# Fitting a nanobody to a Paenibacillus thiol-specific antioxidant protein

An isoleucine on one strand of the target offered its backbone for hydrogen bonding, and the starting nanobody paired its CDR3 loop with it. The target was a Paenibacillus protein of the alkyl hydroperoxide reductase/thiol-specific antioxidant/Mal allergen family. Every structure and outcome here was computed, and nothing was measured.

Target sequence: MSTDDRMDRRRVAYFWASWCNPCVNELPLLNEAYKLSDVEMLAINVGENKETAQKFVDRYELEFPIVLDSDLNIKQNYQVVGMPLTVLIDEDGTMVERHEGELTEMEDILNFMARIKRDEKKLLRFQIK

Starting nanobody: EVQLVESGGGLVQAGDSLRLSCTASGRTFSSYVMAWFRQAPGKEREFVSVILQILNVTDYADSVRGRFSISADSAKNTVYLQMNSLKPEDTAVYYCAVNTKPIIDLSDVDEDDFHWGQGTQVTVSS

Co-folded model of the target and the binder:
């Protein structure tokens, strides 16, 4: 029996670049959280080429897909200013939650990945504006 | 292993509309690139349209921009190509494809990076 009142699939996007040390530090933890969770995830490499991103895929055995934002259109559409940026995305590609800066602990990453369901249930239950 | 099933091809008149569907089975592809390509008789296969479902990012070949529209239904793991104002030049076998490579470059769509469906024939008579 499926639960289909809400989106069953959480979608996570992660904005990063190789010159962003906190971004790179987070990659292996993010990869482990991805493997432990049932999320759809995409990492957006901001403004770099395939060879640069590939080094990190190989180094950390990253299992989530990486999109090259070579022309910075995705960065601009999501109004990304600082990195790392971790966002929750709905089925239409709209950002519904964001975390600016490094998530340094596994529990923090996992809690953020689960946040949309908990926050929506909390808001609906209290009906607070 | 992924399976892609295209449907919706057929014979139509110039100016008509047609909607192609591509359903992926075996695994979910919402975080991967789905694309349509086409191959006319005696010509090389060419890019038509692409969608990155998770971000709802789309792009089109110049020859179809404004006439064709790509969309997805992630719940059904299905991608659509709405083809309006069809021309005889649109006659081709249309292929659905998915890119499962770890790094995706939407600005350099390389057909060797894709896993292909069997294709569906679209014929537009004048």
């Amino acid at each position: 029996m499926s639960t289909d009142d809400r989106m069953d699939r959480r979608r996570v996007a992660y904005f990063w670049a190789s010159w962003c040390n906190p971004c790179v530090n987070e990659l292996p933890l993010l990869n482990e959280a991805y493997k432990l969770s049932d999320v759809e995830m995409l990492a957006i490499n901001v403004g770099e080429n395939k060879e640069t991103a590939q080094k990190f895929v190989d180094r950390y055995e990253l299992e989530f897909p990486i999109v090259l934002d070579s022309d910075l259109n995705i960065k601009q559409n999501y109004q990304v200013v600082g990195m790392p940026l971790t966002v929750l995305i709905d089925e239409d590609g709209t950002m519904v939650e964001r975390h600016e800066g490094e998530l340094t602990e596994m529990e923090d990453i996992l809690n953020f990945m689960a946040r949309i369901k908990r926050d929506e249930k909390k808001l609906l239950r209290f009906q607070i504006k | 292993e992924v399976q892609l099933v295209e449907s919706g091809g057929g014979l139509v008149q110039a100016g008509d509309s047609l909607r192609l569907s591509c359903t992926a089975s075996g695994r979910t592809f919402s975080s991967y690139v789905m694309a349509w390509f086409r191959q006319a008789p005696g010509k090389e296969r060419e890019f038509v349209s692409v969608i990155l479902q998770i971000l709802n990012v789309t792009d089109y070949a110049d020859s179809v921009r404004g006439r064709f529209s790509i969309s997805a239904d992630s719940a059904k793991n299905t991608v659509y190509l709405q083809m309006n104002s069809l021309k005889p030049e649109d006659t081709a076998v249309y292929y659905c494809a998915v890119n499962t490579k770890p790094i995706i470059d939407l600005s350099d769509v390389d057909e060797d990076d894709f896993h292909w469906g069997q294709g569906t024939q679209v014929t537009v008579s004048s």

Residues are numbered sequentially along each chain, rather than by an antibody scheme. The isoleucine was target Ile66, which bonded with target Leu68's help to the binder's CDR3 backbone. CDR2 lay against target Leu42 and Ile74, and CDR1 reached target Glu40. Each mutant was compared with the baseline, the best design up to that point.

## Thr28 to Asp, Ile103 to Gln

Binder Thr28 in CDR1 grazed target Glu40, while Ile103 in CDR3 lay against target Leu68 and the helix bearing Lys50, Ala53, Gln54 and Val57. Substituting both gave a predicted loss. Asp28 formed a salt bridge with target Arg11 and Gln103 hydrogen-bonded to target Gln54, but the pose shifted. Gln103 left target Val57 and Leu68, suggesting that an amide suited this greasy patch poorly.

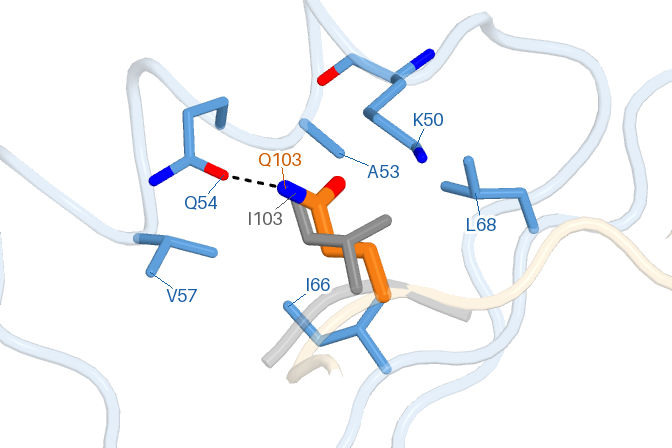
Ile103 to Gln near target Gln54, Val57 and Leu68, with the old side chain gray, the new one orange and target residues blue. These views use one predicted model apiece and draw its polar contacts as dashes; only those that persist from model to model count as bonds in the text.

## Asn56 to Gly, Asp105 to Trp

Binder Asn56 in CDR2 brushed target Asp92, and Asp105 in CDR3 rested on target Leu68. The predicted loss was large. Gly56 had no steady contact, while Trp105 added target Lys50. The pose moved and binder Ile103 lost target Lys50 and Ala53, perhaps crowded by the indole.

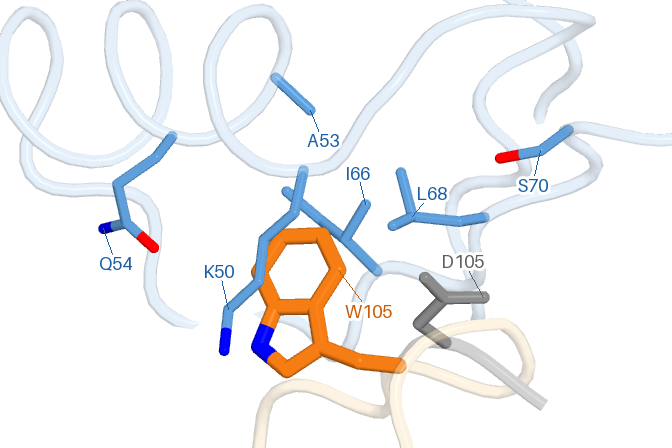
Asp105 to Trp near target Lys50, Leu68 and Ser70.

## Val57 to Ile, Pro102 to Leu

Binder Val57 in CDR2 had no steady contact, and Pro102 in CDR3 made a backbone hydrogen bond with target Ile66. This mutant brought a predicted gain and became the baseline. Ile57 reached target Ile74. Leu102 kept the bond and also covered target Val57, Glu63, Phe64 and Pro65. Both substitutions probably buried more nonpolar surface, though their contributions could not be separated.

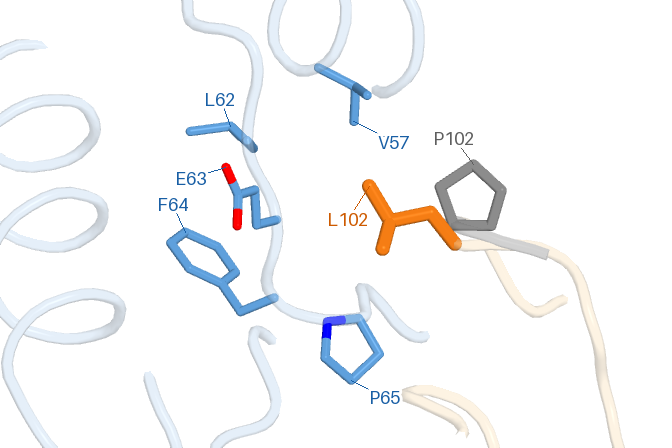
Pro102 to Leu near target Val57, Glu63, Phe64 and Pro65.

## Leu55 to Glu, Leu102 to Tyr

Binder Leu55 in CDR2 sat among target Leu42, Ile44, Ile74, Tyr78 and Ile89, and Leu102 covered the loop around target Phe64. A predicted loss followed. Glu55 retained only target Leu42 and Ile89, and Tyr102 packed only against target Pro65, although its backbone bond survived. A carboxylate is costly to bury, which may explain the retreat from the hydrophobic pocket.

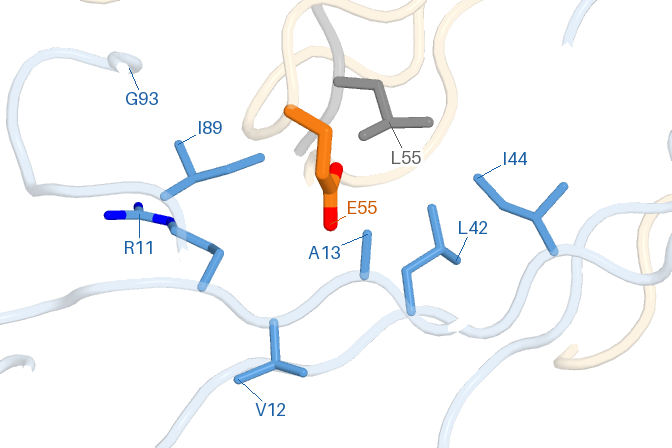
Leu55 to Glu near target Leu42, Ile44 and Ile89.

## Tyr32 to Asn, Leu55 to Asn, Ile103 to Gln, Ile104 to Trp

Binder Tyr32 in CDR1 touched target Glu40 and Pro65, Leu55 filled its pocket, Ile103 met the helix, and Ile104 paired with the backbone of target Ile66 and Leu68. The mutant suffered a large predicted loss. It could not be placed reliably, so no new contacts could be read. Making two hydrophobic anchors polar was a plausible cause.

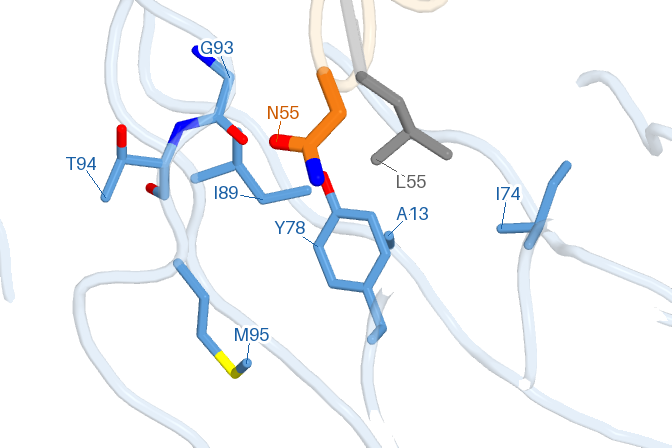
Leu55 to Asn, laid onto the earlier pose, near target Ile74, Tyr78 and Ile89.

## Leu52 to Lys, Ile54 to Val, Leu102 to Val, Leu106 to Lys

In the binder's CDR2, Leu52 touched target Leu42 and Val67, and Ile54 spanned target Arg11 and Glu40 through Leu42. In CDR3, Leu102 lay on the Phe64 loop and Leu106 on target Val67. The result was a large predicted loss. Lys106 formed salt bridges with target Asp69 and Asp71, but Lys52 disengaged, Val54 kept only target Leu42, and Val102 left target Phe64 and Pro65. In the shifted pose, the new charge pairs apparently could not repay the lost packing.

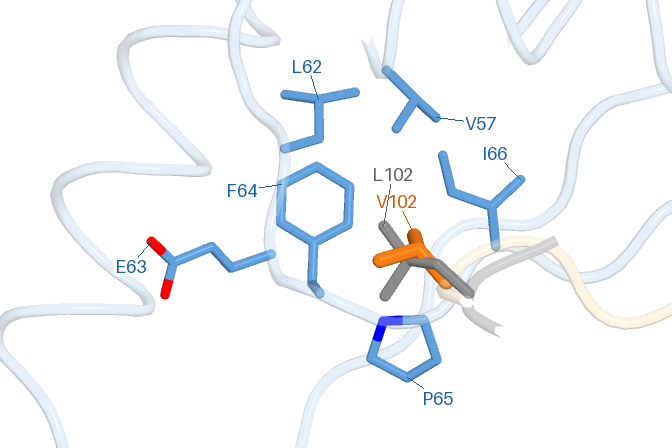
Leu102 to Val near target Val57, Phe64, Pro65 and Ile66.

## Ser31 to Thr, Val109 to Leu

Neither binder Ser31 in CDR1 nor Val109 in CDR3 held a steady contact. Their replacement produced a predicted gain, and both substitutions entered the baseline. Thr31 settled against target Glu40, Met41 and Leu42, while Leu109 stayed off the target. Threonine's extra methyl group was the likelier contributor, although it was not tested alone.

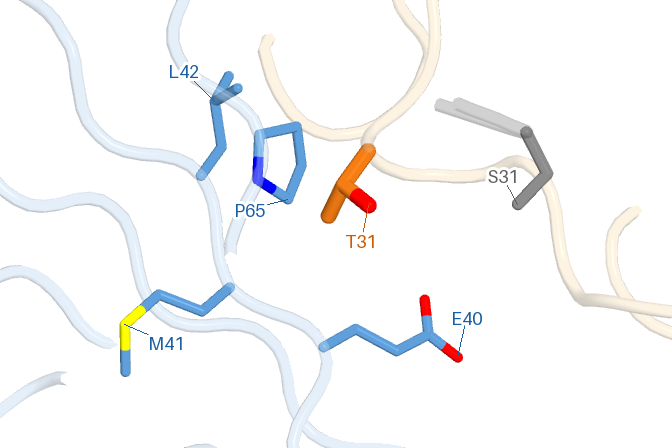
Ser31 to Thr, with the old binder laid onto the new pose, near target Glu40, Met41 and Leu42.

## Tyr32 to Phe, Leu102 to Tyr

Binder Tyr32 touched target Pro65, and Leu102 now covered target Val57 and Leu62 through Pro65. This pair led to a predicted loss. Phe32 had no steady contact, Tyr102 packed only on target Glu63, and binder Thr31 lost target Met41 and Leu42. The flat ring at 102 seemed to fit the loop less well than leucine.

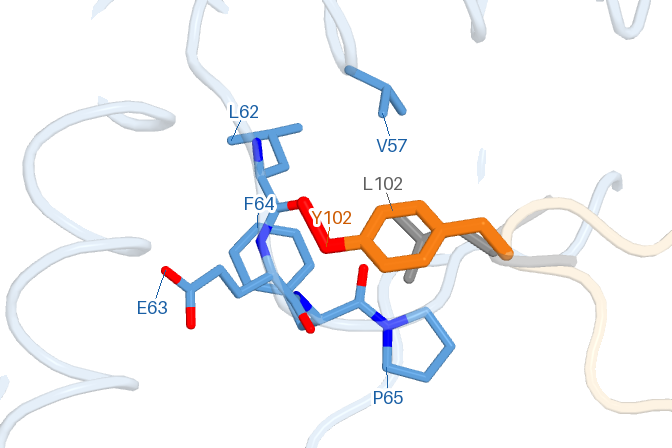
Leu102 to Tyr near target Val57 and Leu62 through Pro65.

## Ser30 to Phe, Leu55 to Lys, Asn56 to Ser, Ile57 to Gln

Binder Ser30 hydrogen-bonded to target Glu40, Leu55 occupied its pocket, Asn56 skimmed target Asp92 and Gly93, and Ile57 touched target Ile74. A large predicted loss resulted. The pose shifted, Phe30 lacked the hydrogen bond, Ser56 met target Lys129, and Gln57 disengaged. Lys55 gave up most of the pocket for a salt bridge with target Asp71, consistent with a charge being unwelcome inside.

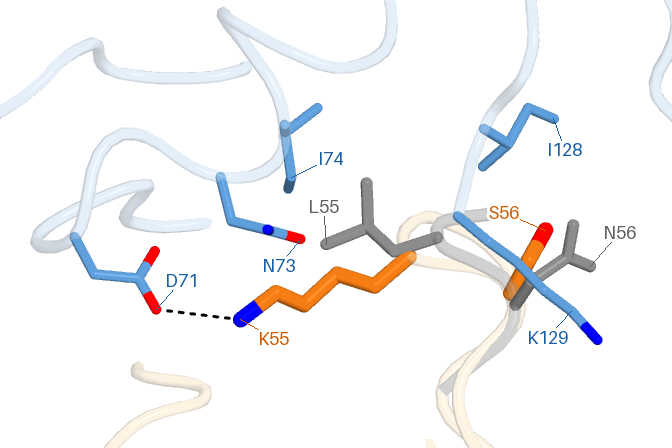
Leu55 to Lys and Asn56 to Ser, with the old binder laid onto the new pose, near target Asp71, Ile74 and Lys129.

## Tyr32 to Leu, Leu102 to Tyr, Ile104 to Asp, Asp105 to Ser

Binder Tyr32 and Leu102 both touched target Pro65, Ile104 paired with the strand, and Asp105 rested on target Leu68 and hydrogen-bonded to target Ser70. Together the substitutions caused a large predicted loss. Leu32 disengaged, Tyr102 turned toward target Lys50 and Gln54, and Asp104 and Ser105 only grazed the target. The backbone bonds at 102 and 104 disappeared, probably the main damage.

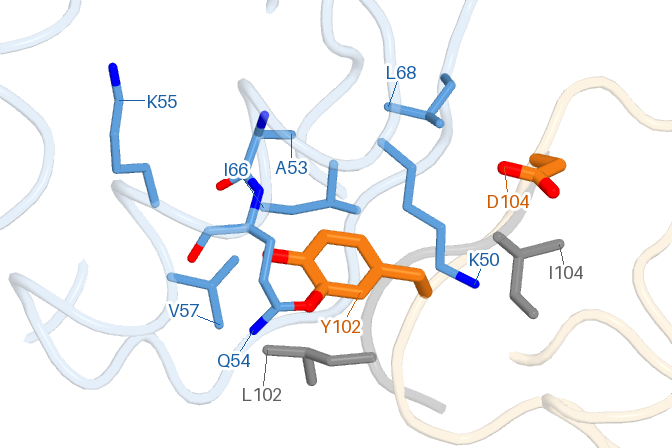
Leu102 to Tyr and Ile104 to Asp near target Gln54, Ile66 and Leu68.

## Ser30 to Glu, Leu52 to Val, Ile54 to Tyr, Asp113 to Pro

Binder Ser30 bonded to target Glu40, Leu52 and Ile54 shared target Leu42, and Asp113 in CDR3 formed a salt bridge with target Lys50. Here too the predicted loss was large. Tyr54 gained hydrogen bonds to the backbone of target Val12, Glu40 and Met41, but the other three positions lost their contacts. Glu30 may have been repelled by target Glu40.

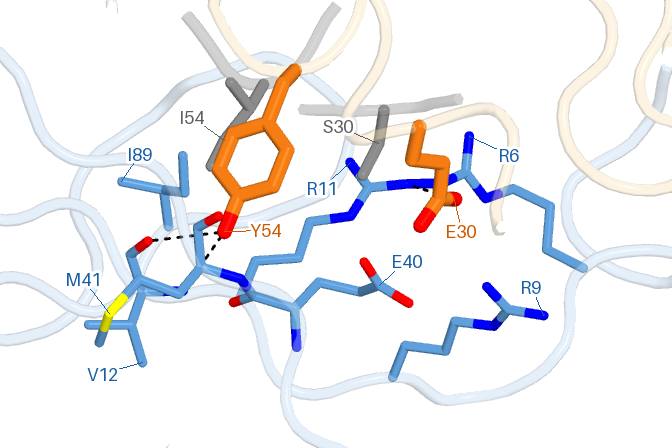
Ile54 to Tyr and Ser30 to Glu near target Arg11, Val12, Glu40 and Met41.

## Asn99 to Tyr, Ile103 to Phe, Ile104 to Tyr, Asp105 to Arg

Binder Asn99 in CDR3 had no steady contact, while residues 103 to 105 ran along the target's helix, strand and Ser70. The mutant showed a predicted loss. Tyr99 remained free, and the other three kept their contacts, with Tyr104 adding target Val67. However, binder Leu102 lost target Val57 and Phe64, and Asp113 lost its salt bridge, so the added bulk may have disturbed neighboring residues.

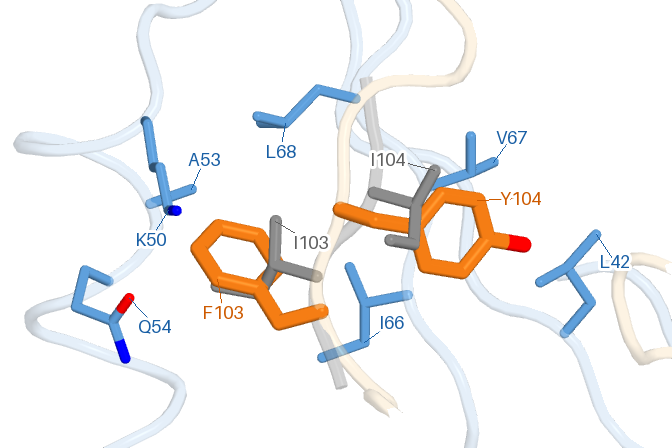
Ile103 to Phe and Ile104 to Tyr near target Ala53, Ile66, Val67 and Leu68.

## Tyr32 to Ser, Leu52 to Ser, Leu102 to Asp, Leu106 to Gly

Binder Tyr32 and Leu102 shared target Pro65, while Leu52 and Leu106 shared target Val67. Replacing all four gave a large predicted loss. No dependable pose emerged, plausibly because so much nonpolar surface had been removed at once.

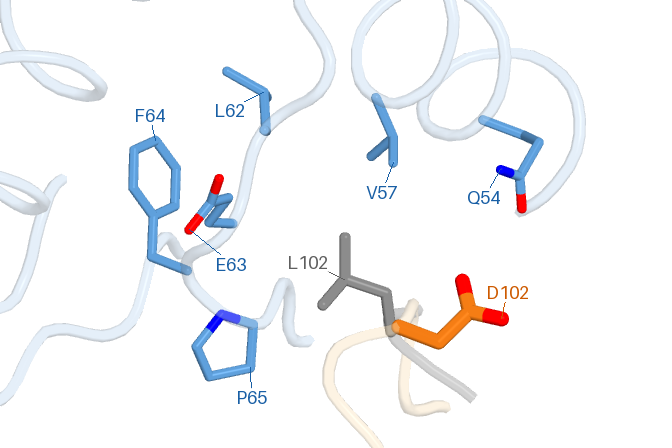
Leu102 to Asp near target Val57, Glu63, Phe64 and Pro65.

## Ile103 to Tyr, Asp105 to Ile

Binder Ile103 sat between the helix and target Ile66 and Leu68, and Asp105 bonded to target Ser70. The outcome was a large predicted loss. Tyr103 hydrogen-bonded to target Gln54 but left Ala53, Val57 and Leu68, much as glutamine had left the last two. Ile105 could not bond to target Ser70. Either substitution could have been responsible.

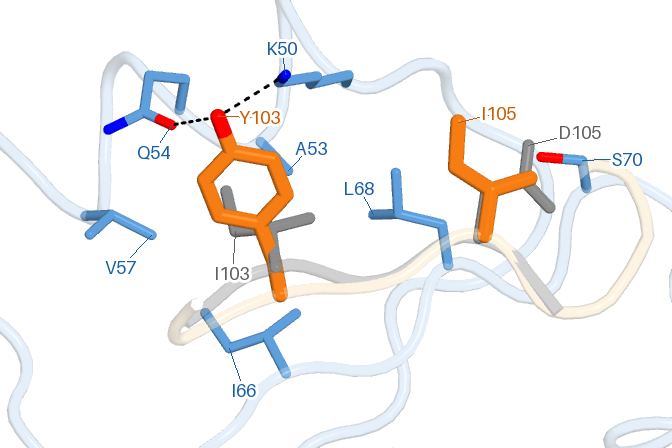
Ile103 to Tyr and Asp105 to Ile near target Gln54, Val57, Leu68 and Ser70.

## Thr28 to Ile, Tyr32 to Asp, Lys101 to Arg, Ile104 to Val

Binder Thr28 touched target Arg9, Tyr32 touched target Pro65, Lys101 in CDR3 was free, and Ile104 paired with the strand. The mutant achieved a predicted gain and became the baseline. Val104 preserved the backbone bonds, while Ile28, Asp32 and Arg101 had no steady contacts. Binder Phe29 and Ser30 engaged target Glu40 more closely, but other contacts were lost and binder Arg27 approached the like-charged target Arg9. The contacts did not clearly explain the gain.

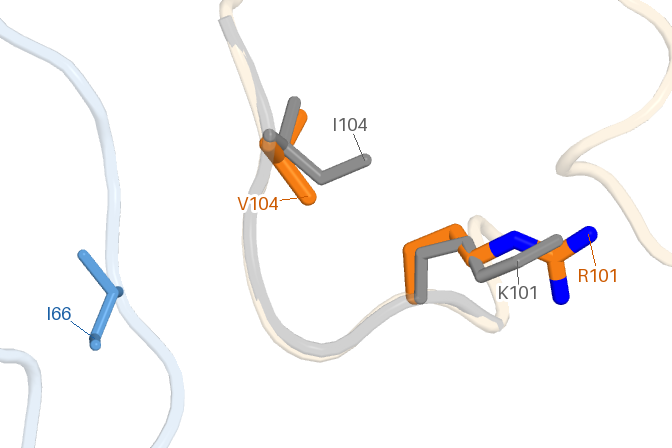
Ile104 to Val and Lys101 to Arg, shown with target Ile66.

## The resulting design

This last mutant was the best overall, with a confidently modelled interface and a large predicted gain over the start.

Final nanobody: EVQLVESGGGLVQAGDSLRLSCTASGRIFSTDVMAWFRQAPGKEREFVSVILQILNITDYADSVRGRFSISADSAKNTVYLQMNSLKPEDTAVYYCAVNTRLIVDLSDLDEDDFHWGQGTQVTVSS

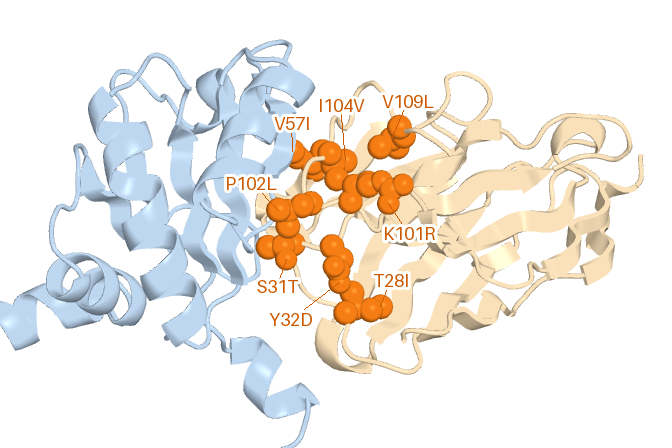
The final complex, with the target pale blue, the binder pale orange and side chains that differ from the start as orange spheres.

## What the predictions favored

The predictions favored a CDR3 paired with the backbone of target Ile66 and Leu68, with isoleucine or valine at binder position 104. Around that pairing they favored binder Leu102 on the target's Phe64 loop, Ile103 against the helix, and Asp105 bonded to target Ser70. In CDR2, aliphatic residues at 54, 55 and 57 covered target Leu42, Ile44, Ile74 and Tyr78. In CDR1, the small hydroxyl-bearing Ser30 and Thr31 suited the surface around target Glu40, while Tyr32 was dispensable.

Substitutions were always combined, so these preferences remain inferences. They argue against polar or charged residues at binder position 55, polar or aromatic residues at 102 and 103, and giving up hydrophobic packing for a peripheral salt bridge.